Student: The target is a DUF1330 domain-containing protein from Pseudomonadota: MSEPYVVPEKEIFEQLMGMAKDHPVEMINLIKFNAQAKYEDGTVATGAEAYKTYSQNAAKFVEGVGGKVIWSGKPELTFIGPQDENWDLAFVVRYPNGQAFIDMVTNPEYIKVTKHRKAAVETSRLIRTKPAE

The starting nanobody, numbered sequentially, is: EVQLVESGGGLVQPGGSLTLSCAASGFNFSDNMMAWYRQAPGKKRELVAGIFDSGTPYYMDSVKGRFTISRDNAKNSVYLQMNSLRAEDTAVYYCATLFIARGQLKIVWGQGTLVTVSS

Here is the predicted structure of the unmutated complex.
Amino acid sequence: MSEPYVVPEKEIFEQLMGMAKDHPVEMINLIKFNAQAKYEDGTVATGAEAYKTYSQNAAKFVEGVGGKVIWSGKPELTFIGPQDENWDLAFVVRYPNGQAFIDMVTNPEYIKVTKHRKAAVETSRLIRTKPAE
Amino acid sequence: EVQLVESGGGLVQPGGSLTLSCAASGFNFSDNMMAWYRQAPGKKRELVAGIFDSGTPYYMDSVKGRFTISRDNAKNSVYLQMNSLRAEDTAVYYCATLFIARGQLKIVWGQGTLVTVSS
């Protein structure tokens, strides 16, 4: 991995704000954990432990905007793709509309919790999809 | 030291207008996203409007068409024009800067300015 993908670049966040907000969205997540979490305060944890902490603290914000985890799985094999691209966790969160996702990620209390995700994640993918009918 | 100083809050009747101002210092204003949040009594602080360094604005749905955010990079200032005010717009309004950079999202707040819309 030449670069970590942990948070969106400013320009992609701006593009998201201009996209349609009046249909459900399903956000595909692929997560690779750091072996050791990278907390700025020096807290000792594994990446997996830090991600669990993030997930536990983030759940109320996801639920608070009507978001739901609709699928999850443990990646076992990259059957087609770079063989050095290994993921630790895969899941999909459905939001009732694009506004719900934006409301969550701009909520100041949610933003406070993201320090755990930053510490936990080596790299990730977060892909907005419009659900198929 | 990042400083954000809001002004322009006050008491206004429903249907009235106010302009909020925020003077910023201590950081590169022109390179950063600015925002207005509000916190009504007993409620969580929520984003009202934002403006990217590109000048592209963002609004929550309930204020779209009534509120206008703008920035003046020469004066290091951001503004919120609030029209057609309603009782539910009563809140403390906070100027904020959001640092969106690699691996980091952080908010820095102003002190807040109270807007009261009397019913």

All structures, and all verdicts on whether binding rises, falls or holds, are computed rather than measured.

What does Gly103→Lys + Leu105→Phe do in the binder's CDR3? The glycine grazes target Val6, Val7 and Lys118, and the leucine rests against target Ile111.

Tutor: The modelled interface improves greatly, making this mutant the running best. Phe105 still meets target Ile111, while Lys103 has no lasting partner. These contacts don't explain the gain, and neither replacement can be credited alone.

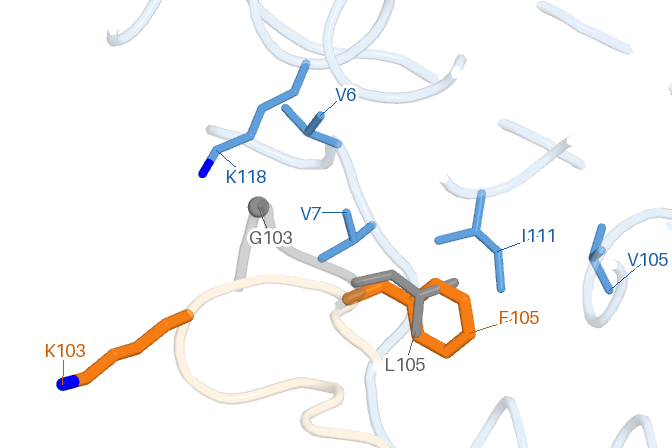
Gly103→Lys + Leu105→Phe near target Val6, Val7, Ile111 and Lys118, with old side chains gray, new ones orange and target residues blue. The close-ups each come from a single predicted structure, whose polar contacts are dashed; the discussion ignores those that don't recur across predictions.

Student: What about Ala101→Glu, where the alanine touches target Glu9?

Tutor: It ranks worse. That contact disappears, and binder Ile100 trades target Phe13 for Val7. The two glutamates probably repel each other.

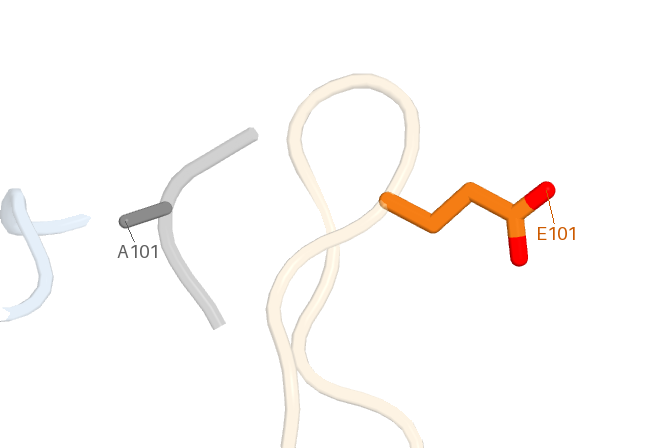
Ala101→Glu, with the old binder overlaid on the new pose.

Student: Binder Pro57, in CDR2, makes no stable target contact. How does Pro57→Thr fare?

Tutor: It ranks higher and is carried forward. Thr57 has no stable contact either, but binder Thr56 now nestles against target Glu14. Removing proline's rigid ring may let the loop settle.

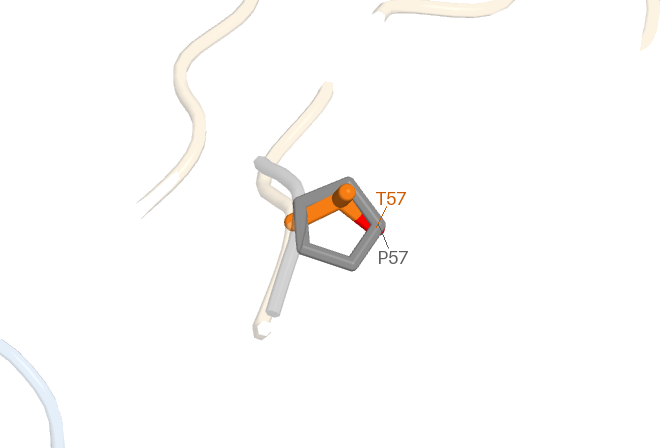
Pro57→Thr in the binder.

Student: And Phe52→Tyr? This CDR2 ring lies against target Phe13, Glu14 and Met17.

Tutor: The modelled interface deteriorates sharply. Tyr52 keeps only Glu14, suggesting that the added hydroxyl fits poorly beside the hydrophobic Phe13 and Met17.

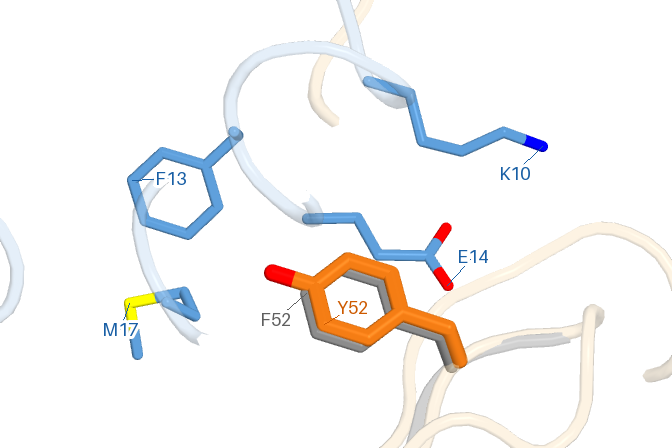
Phe52→Tyr beside target Phe13, Glu14 and Met17.

Student: Binder Ile100 touches target Lys10 and Phe13, while binder Lys103 now meets target Pro4 and makes a backbone hydrogen bond with Lys118. What of Ile100→Phe + Lys103→Leu?

Tutor: The rank holds, so the running best stays. Phe100 keeps the same partners, Leu103 only brushes the target, and binder Ile107 leaves target Pro108. Either hydrophobic side chain seems adequate at 100.

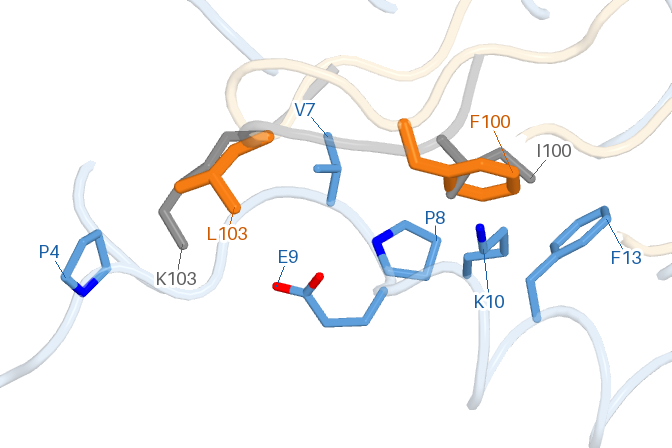
Ile100→Phe + Lys103→Leu near target Pro4, Lys10 and Phe13.

Student: What happens with Arg102→Asp? The arginine has no regular partner on the target.

Tutor: This mutant ranks better and becomes the running best. Asp102 makes a backbone hydrogen bond with target Lys118, whose positive charge may also favor an acidic neighbour. Binder Leu98 gains target Phe13, binder Ile100 moves from target Lys10 and Phe13 to Val7 and Pro8, and binder Asp53 loses its salt bridge to Lys10. The benefit may come from CDR3 reseating as a whole.

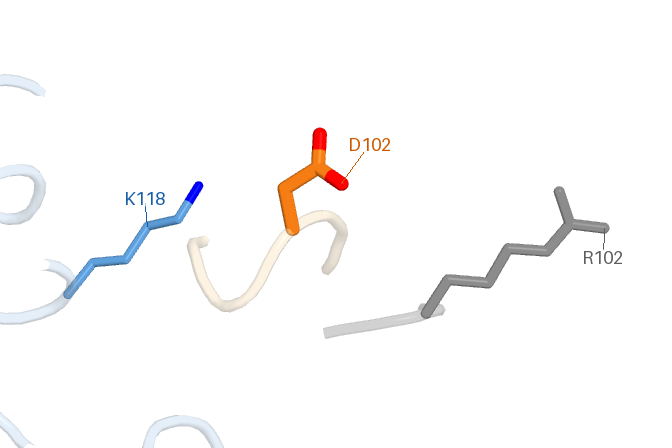
Arg102→Asp near target Lys118, with the old binder overlaid on the new pose.

Student: Binder Ser54 hydrogen-bonds to target Glu14. What does Ser54→Arg do?

Tutor: It ranks about the same and is not kept. Arg54 merely skims target Glu11 and Glu14, but binder Asp53 regains its salt bridge, perhaps offsetting the lost bond.

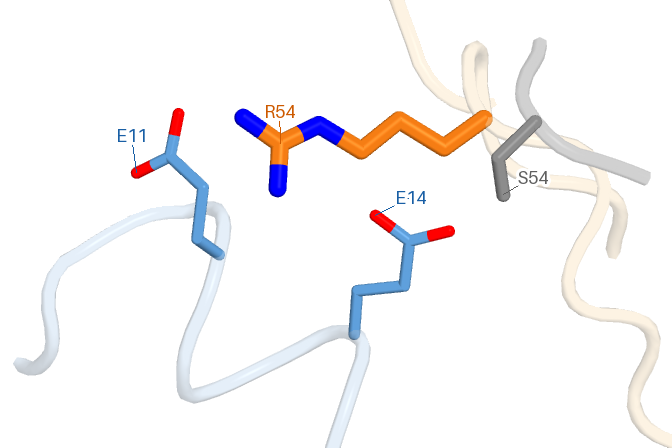
Ser54→Arg near target Glu11 and Glu14.

Student: And Phe52→Lys, replacing the ring that meets target Phe13, Glu14 and Met17?

Tutor: It ranks far lower. The binder cannot be placed reliably, so its contacts are unknown. A charge presumably suits this largely hydrophobic patch poorly, even with Glu14 nearby.

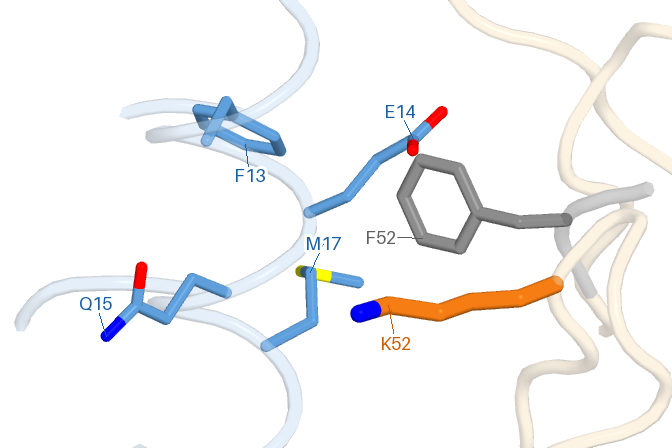
Phe52→Lys with target Phe13, Glu14 and Met17.

Student: How about Tyr58→Thr + Leu98→Phe? The tyrosine spans target Met17, Lys21, Gln99 and Ile102, hydrogen-bonding to Gln99, and the leucine touches target Phe13.

Tutor: The modelled interface deteriorates greatly, and the pose shifts. Thr58 hydrogen-bonds to target Lys21 and the Met17 backbone but no longer reaches Gln99 or Ile102. Phe98 contacts target Phe13 and Met17, while binder Met33 loses Phe13 and binder Tyr37 loses target Pro108. Lost reach at 58, added bulk at 98, or both could be responsible.

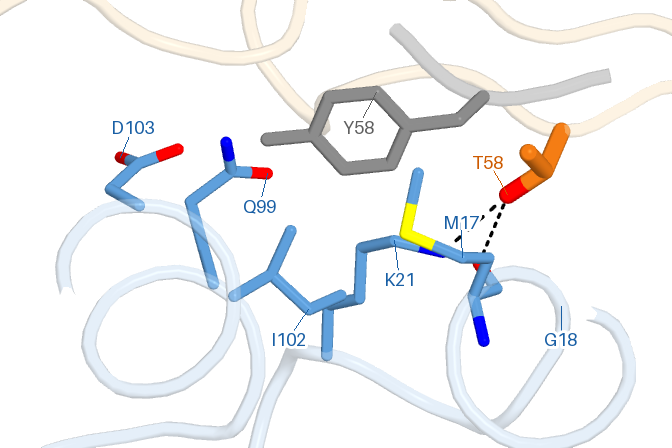
Tyr58→Thr among target Met17, Lys21, Gln99 and Ile102.

Student: Binder Phe105 now contacts target Pro8, Phe13 and Ile111. What follows from Phe105→Ile?

Tutor: The rank barely moves, and phenylalanine stays. Ile105 retains Phe13 and Ile111, though binder Leu98 loses Phe13. A smaller hydrophobic side chain apparently suffices.

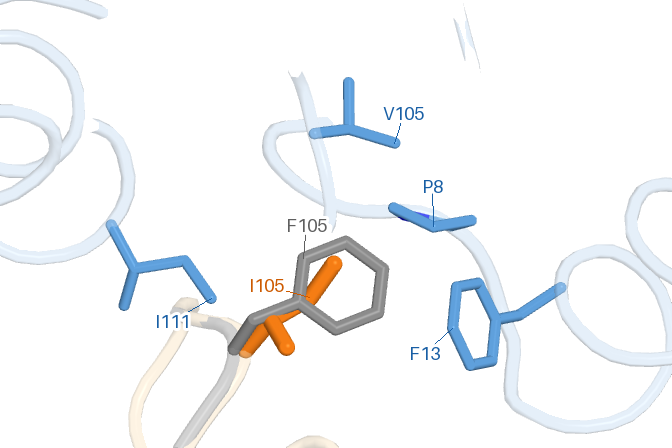
Phe105→Ile near target Pro8, Phe13 and Ile111.

Student: And Ile107→Tyr, where the isoleucine sits against target Pro108 and Ile111?

Tutor: That one ranks lower. Tyr107 keeps both partners, so local contacts don't explain it. Elsewhere, binder Tyr58 loses its hydrogen bond to target Gln99, and binder Asp102 nears the similarly charged target Glu40. The larger ring may nudge the whole binder.

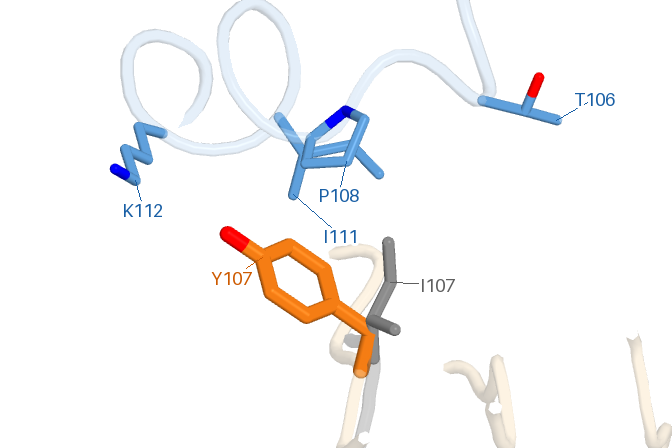
Ile107→Tyr beside target Pro108 and Ile111.

Student: What about Phe52→Ile + Ile100→Gln? The phenylalanine covers target Phe13, Glu14 and Met17, and the isoleucine target Val7 and Pro8.

Tutor: The pair ranks much worse. Ile52 holds only Glu14, binder Ser54 and Thr56 lose their hydrogen bonds to it, and Gln100 scarcely reaches the target. Both positions give up hydrophobic contacts, so either could contribute.

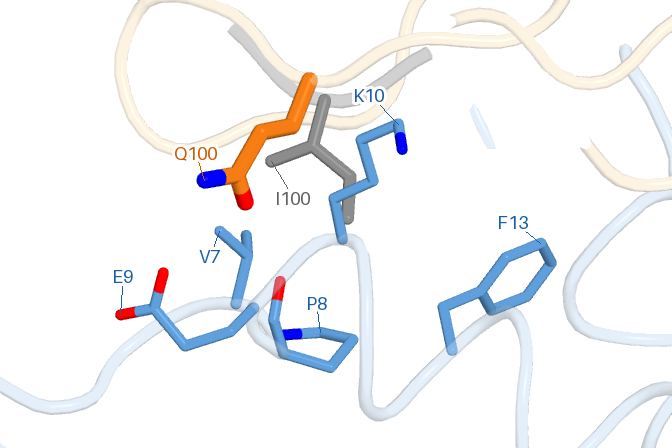
Ile100→Gln near target Val7, Pro8 and Glu9.

Student: How does Ser54→Gly do, given the serine's hydrogen bond to target Glu14?

Tutor: It ranks level with the running best, which stays. Gly54 hardly meets Glu14, but binder Thr56 adds a backbone hydrogen bond to it, possibly compensating.

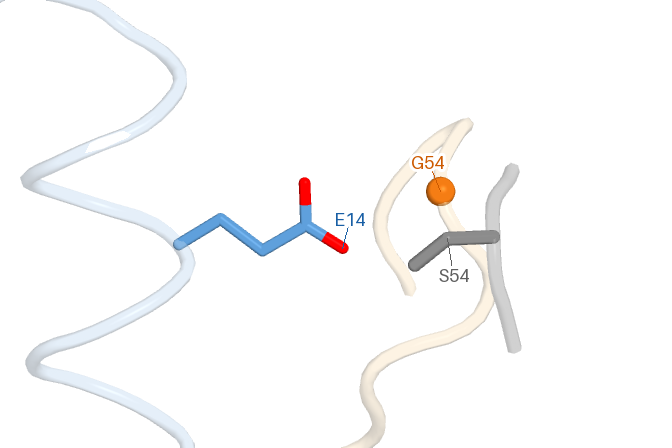
Ser54→Gly beside target Glu14.

Student: And Lys103→Tyr + Phe105→Leu? The lysine now lies along target Val6 and Lys118, and the phenylalanine against target Pro8, Phe13 and Ile111.

Tutor: The rank is essentially unchanged, and neither is kept. Tyr103 has the lysine's partners, and Leu105 retains Phe13 and Ile111, so both positions look tolerant.

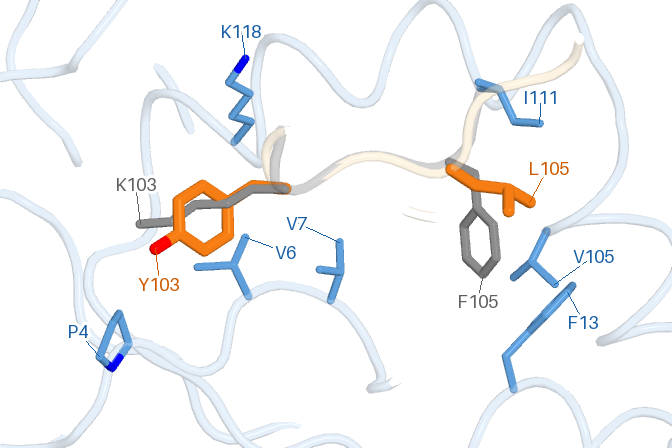
Lys103→Tyr + Phe105→Leu near target Val6, Phe13, Ile111 and Lys118.

Student: From those same contacts, what does Lys103→Gly + Phe105→Leu do? It restores both starting residues.

Tutor: It ranks about the same, leaving the running best in place. Gly103 only grazes the target, and Leu105 holds target Phe13 and Ile111. Binder Tyr59 gains a backbone hydrogen bond with target Lys21, and binder Gln104 reaches target Lys115. The opposite replacements helped greatly at first, so their value seems to depend on context, perhaps fading once binder Thr57 and Asp102 are present.

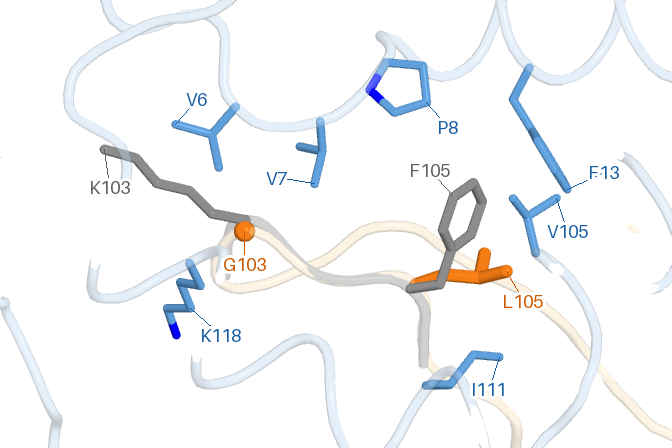
Lys103→Gly + Phe105→Leu near target Val6, Pro8, Phe13, Ile111 and Lys118.

Student: What of Asp53→Trp + Phe105→Leu? The aspartate currently has no firm partner, while the phenylalanine meets target Pro8, Phe13 and Ile111.

Tutor: Again the rank holds, and nothing is carried forward. Trp53 finds no consistent contact, Leu105 behaves as before, and binder Asp31 forms a salt bridge with target Lys10. Position 53 appears to contribute little here.

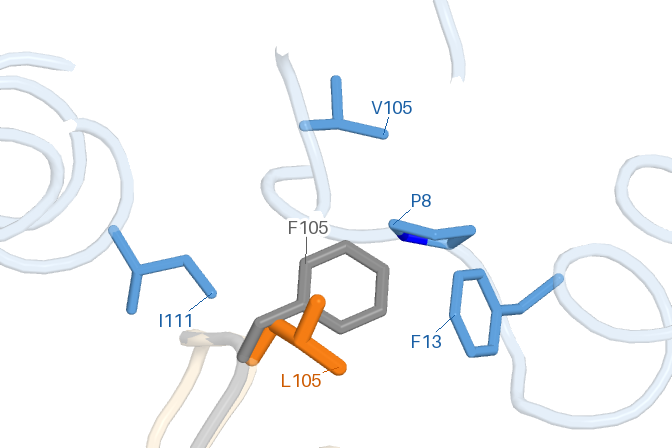
Phe105→Leu near target Pro8, Phe13 and Ile111.

Student: What does Phe52→Ser do where the ring meets target Phe13, Glu14 and Met17?

Tutor: The modelled interface deteriorates. Ser52 touches only Glu14, which loses its hydrogen bonds from binder Ser54 and Thr56. As with tyrosine and isoleucine, losing Phe13 and Met17 is the likely cost, though the contacts don't explain why serine suffers less than tyrosine.

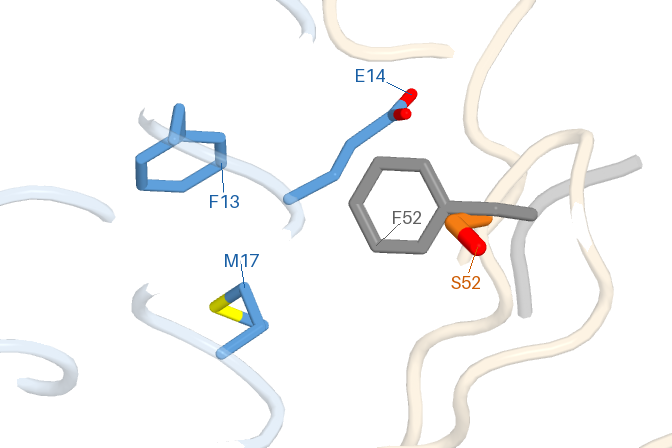
Phe52→Ser beside target Phe13, Glu14 and Met17.

Student: And Tyr59→Asn, where the tyrosine just brushes target Lys21 and Gln99?

Tutor: It ranks much the same and is not adopted. Asn59 makes a backbone hydrogen bond with Lys21, which tyrosine also manages in other mutants, so the side chain probably matters little.

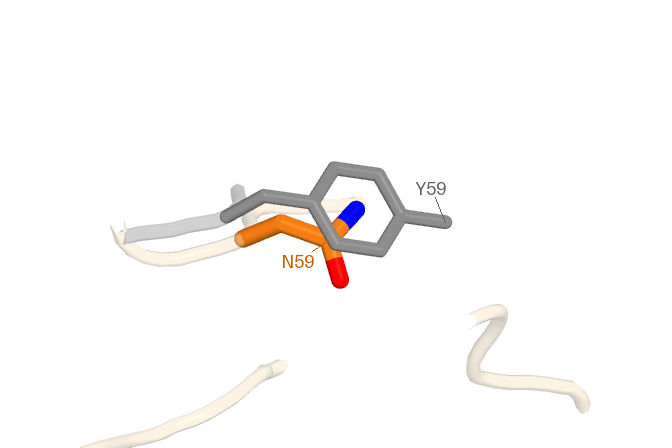
Tyr59→Asn in the binder.

Student: Which design is best overall?

Tutor: The one carrying Pro57→Thr + Arg102→Asp + Gly103→Lys + Leu105→Phe. It ranks far higher than the start, and its interface is confidently predicted: EVQLVESGGGLVQPGGSLTLSCAASGFNFSDNMMAWYRQAPGKKRELVAGIFDSGTTYYMDSVKGRFTISRDNAKNSVYLQMNSLRAEDTAVYYCATLFIADKQFKIVWGQGTLVTVSS

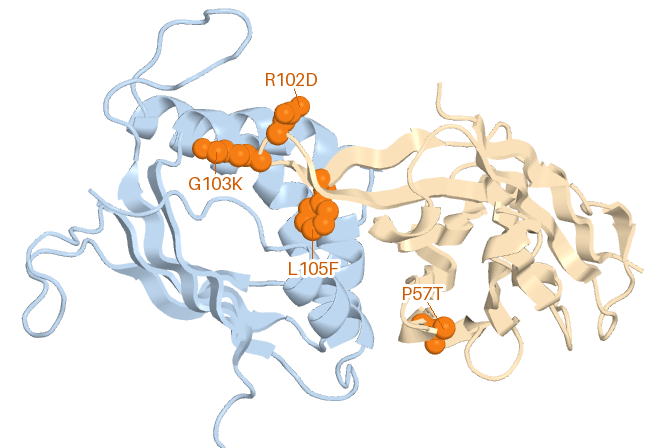
The final complex, with the target pale blue, the binder pale orange and side chains differing from the start as orange spheres.

Student: What does this target want from a binder?

Tutor: The predictions favor phenylalanine at binder position 52, against target Phe13 and Met17, and probably tyrosine at 58, reaching target Gln99 and Ile102, although 58 changes only together with 98. Around these, they prefer threonine to proline at 57 and aspartate to arginine at 102, near target Lys118.

Target Pro108 and Ile111 suit isoleucine at binder 107. In the final setting, binder 105 accepts phenylalanine, leucine or isoleucine, and 53, 54, 59 and 103 tolerate the alternatives tried.

The predictions argue against replacing binder Phe52, even with tyrosine, and against glutamate at 101 beside target Glu9, tyrosine at 107, or pairing threonine at 58 with phenylalanine at 98.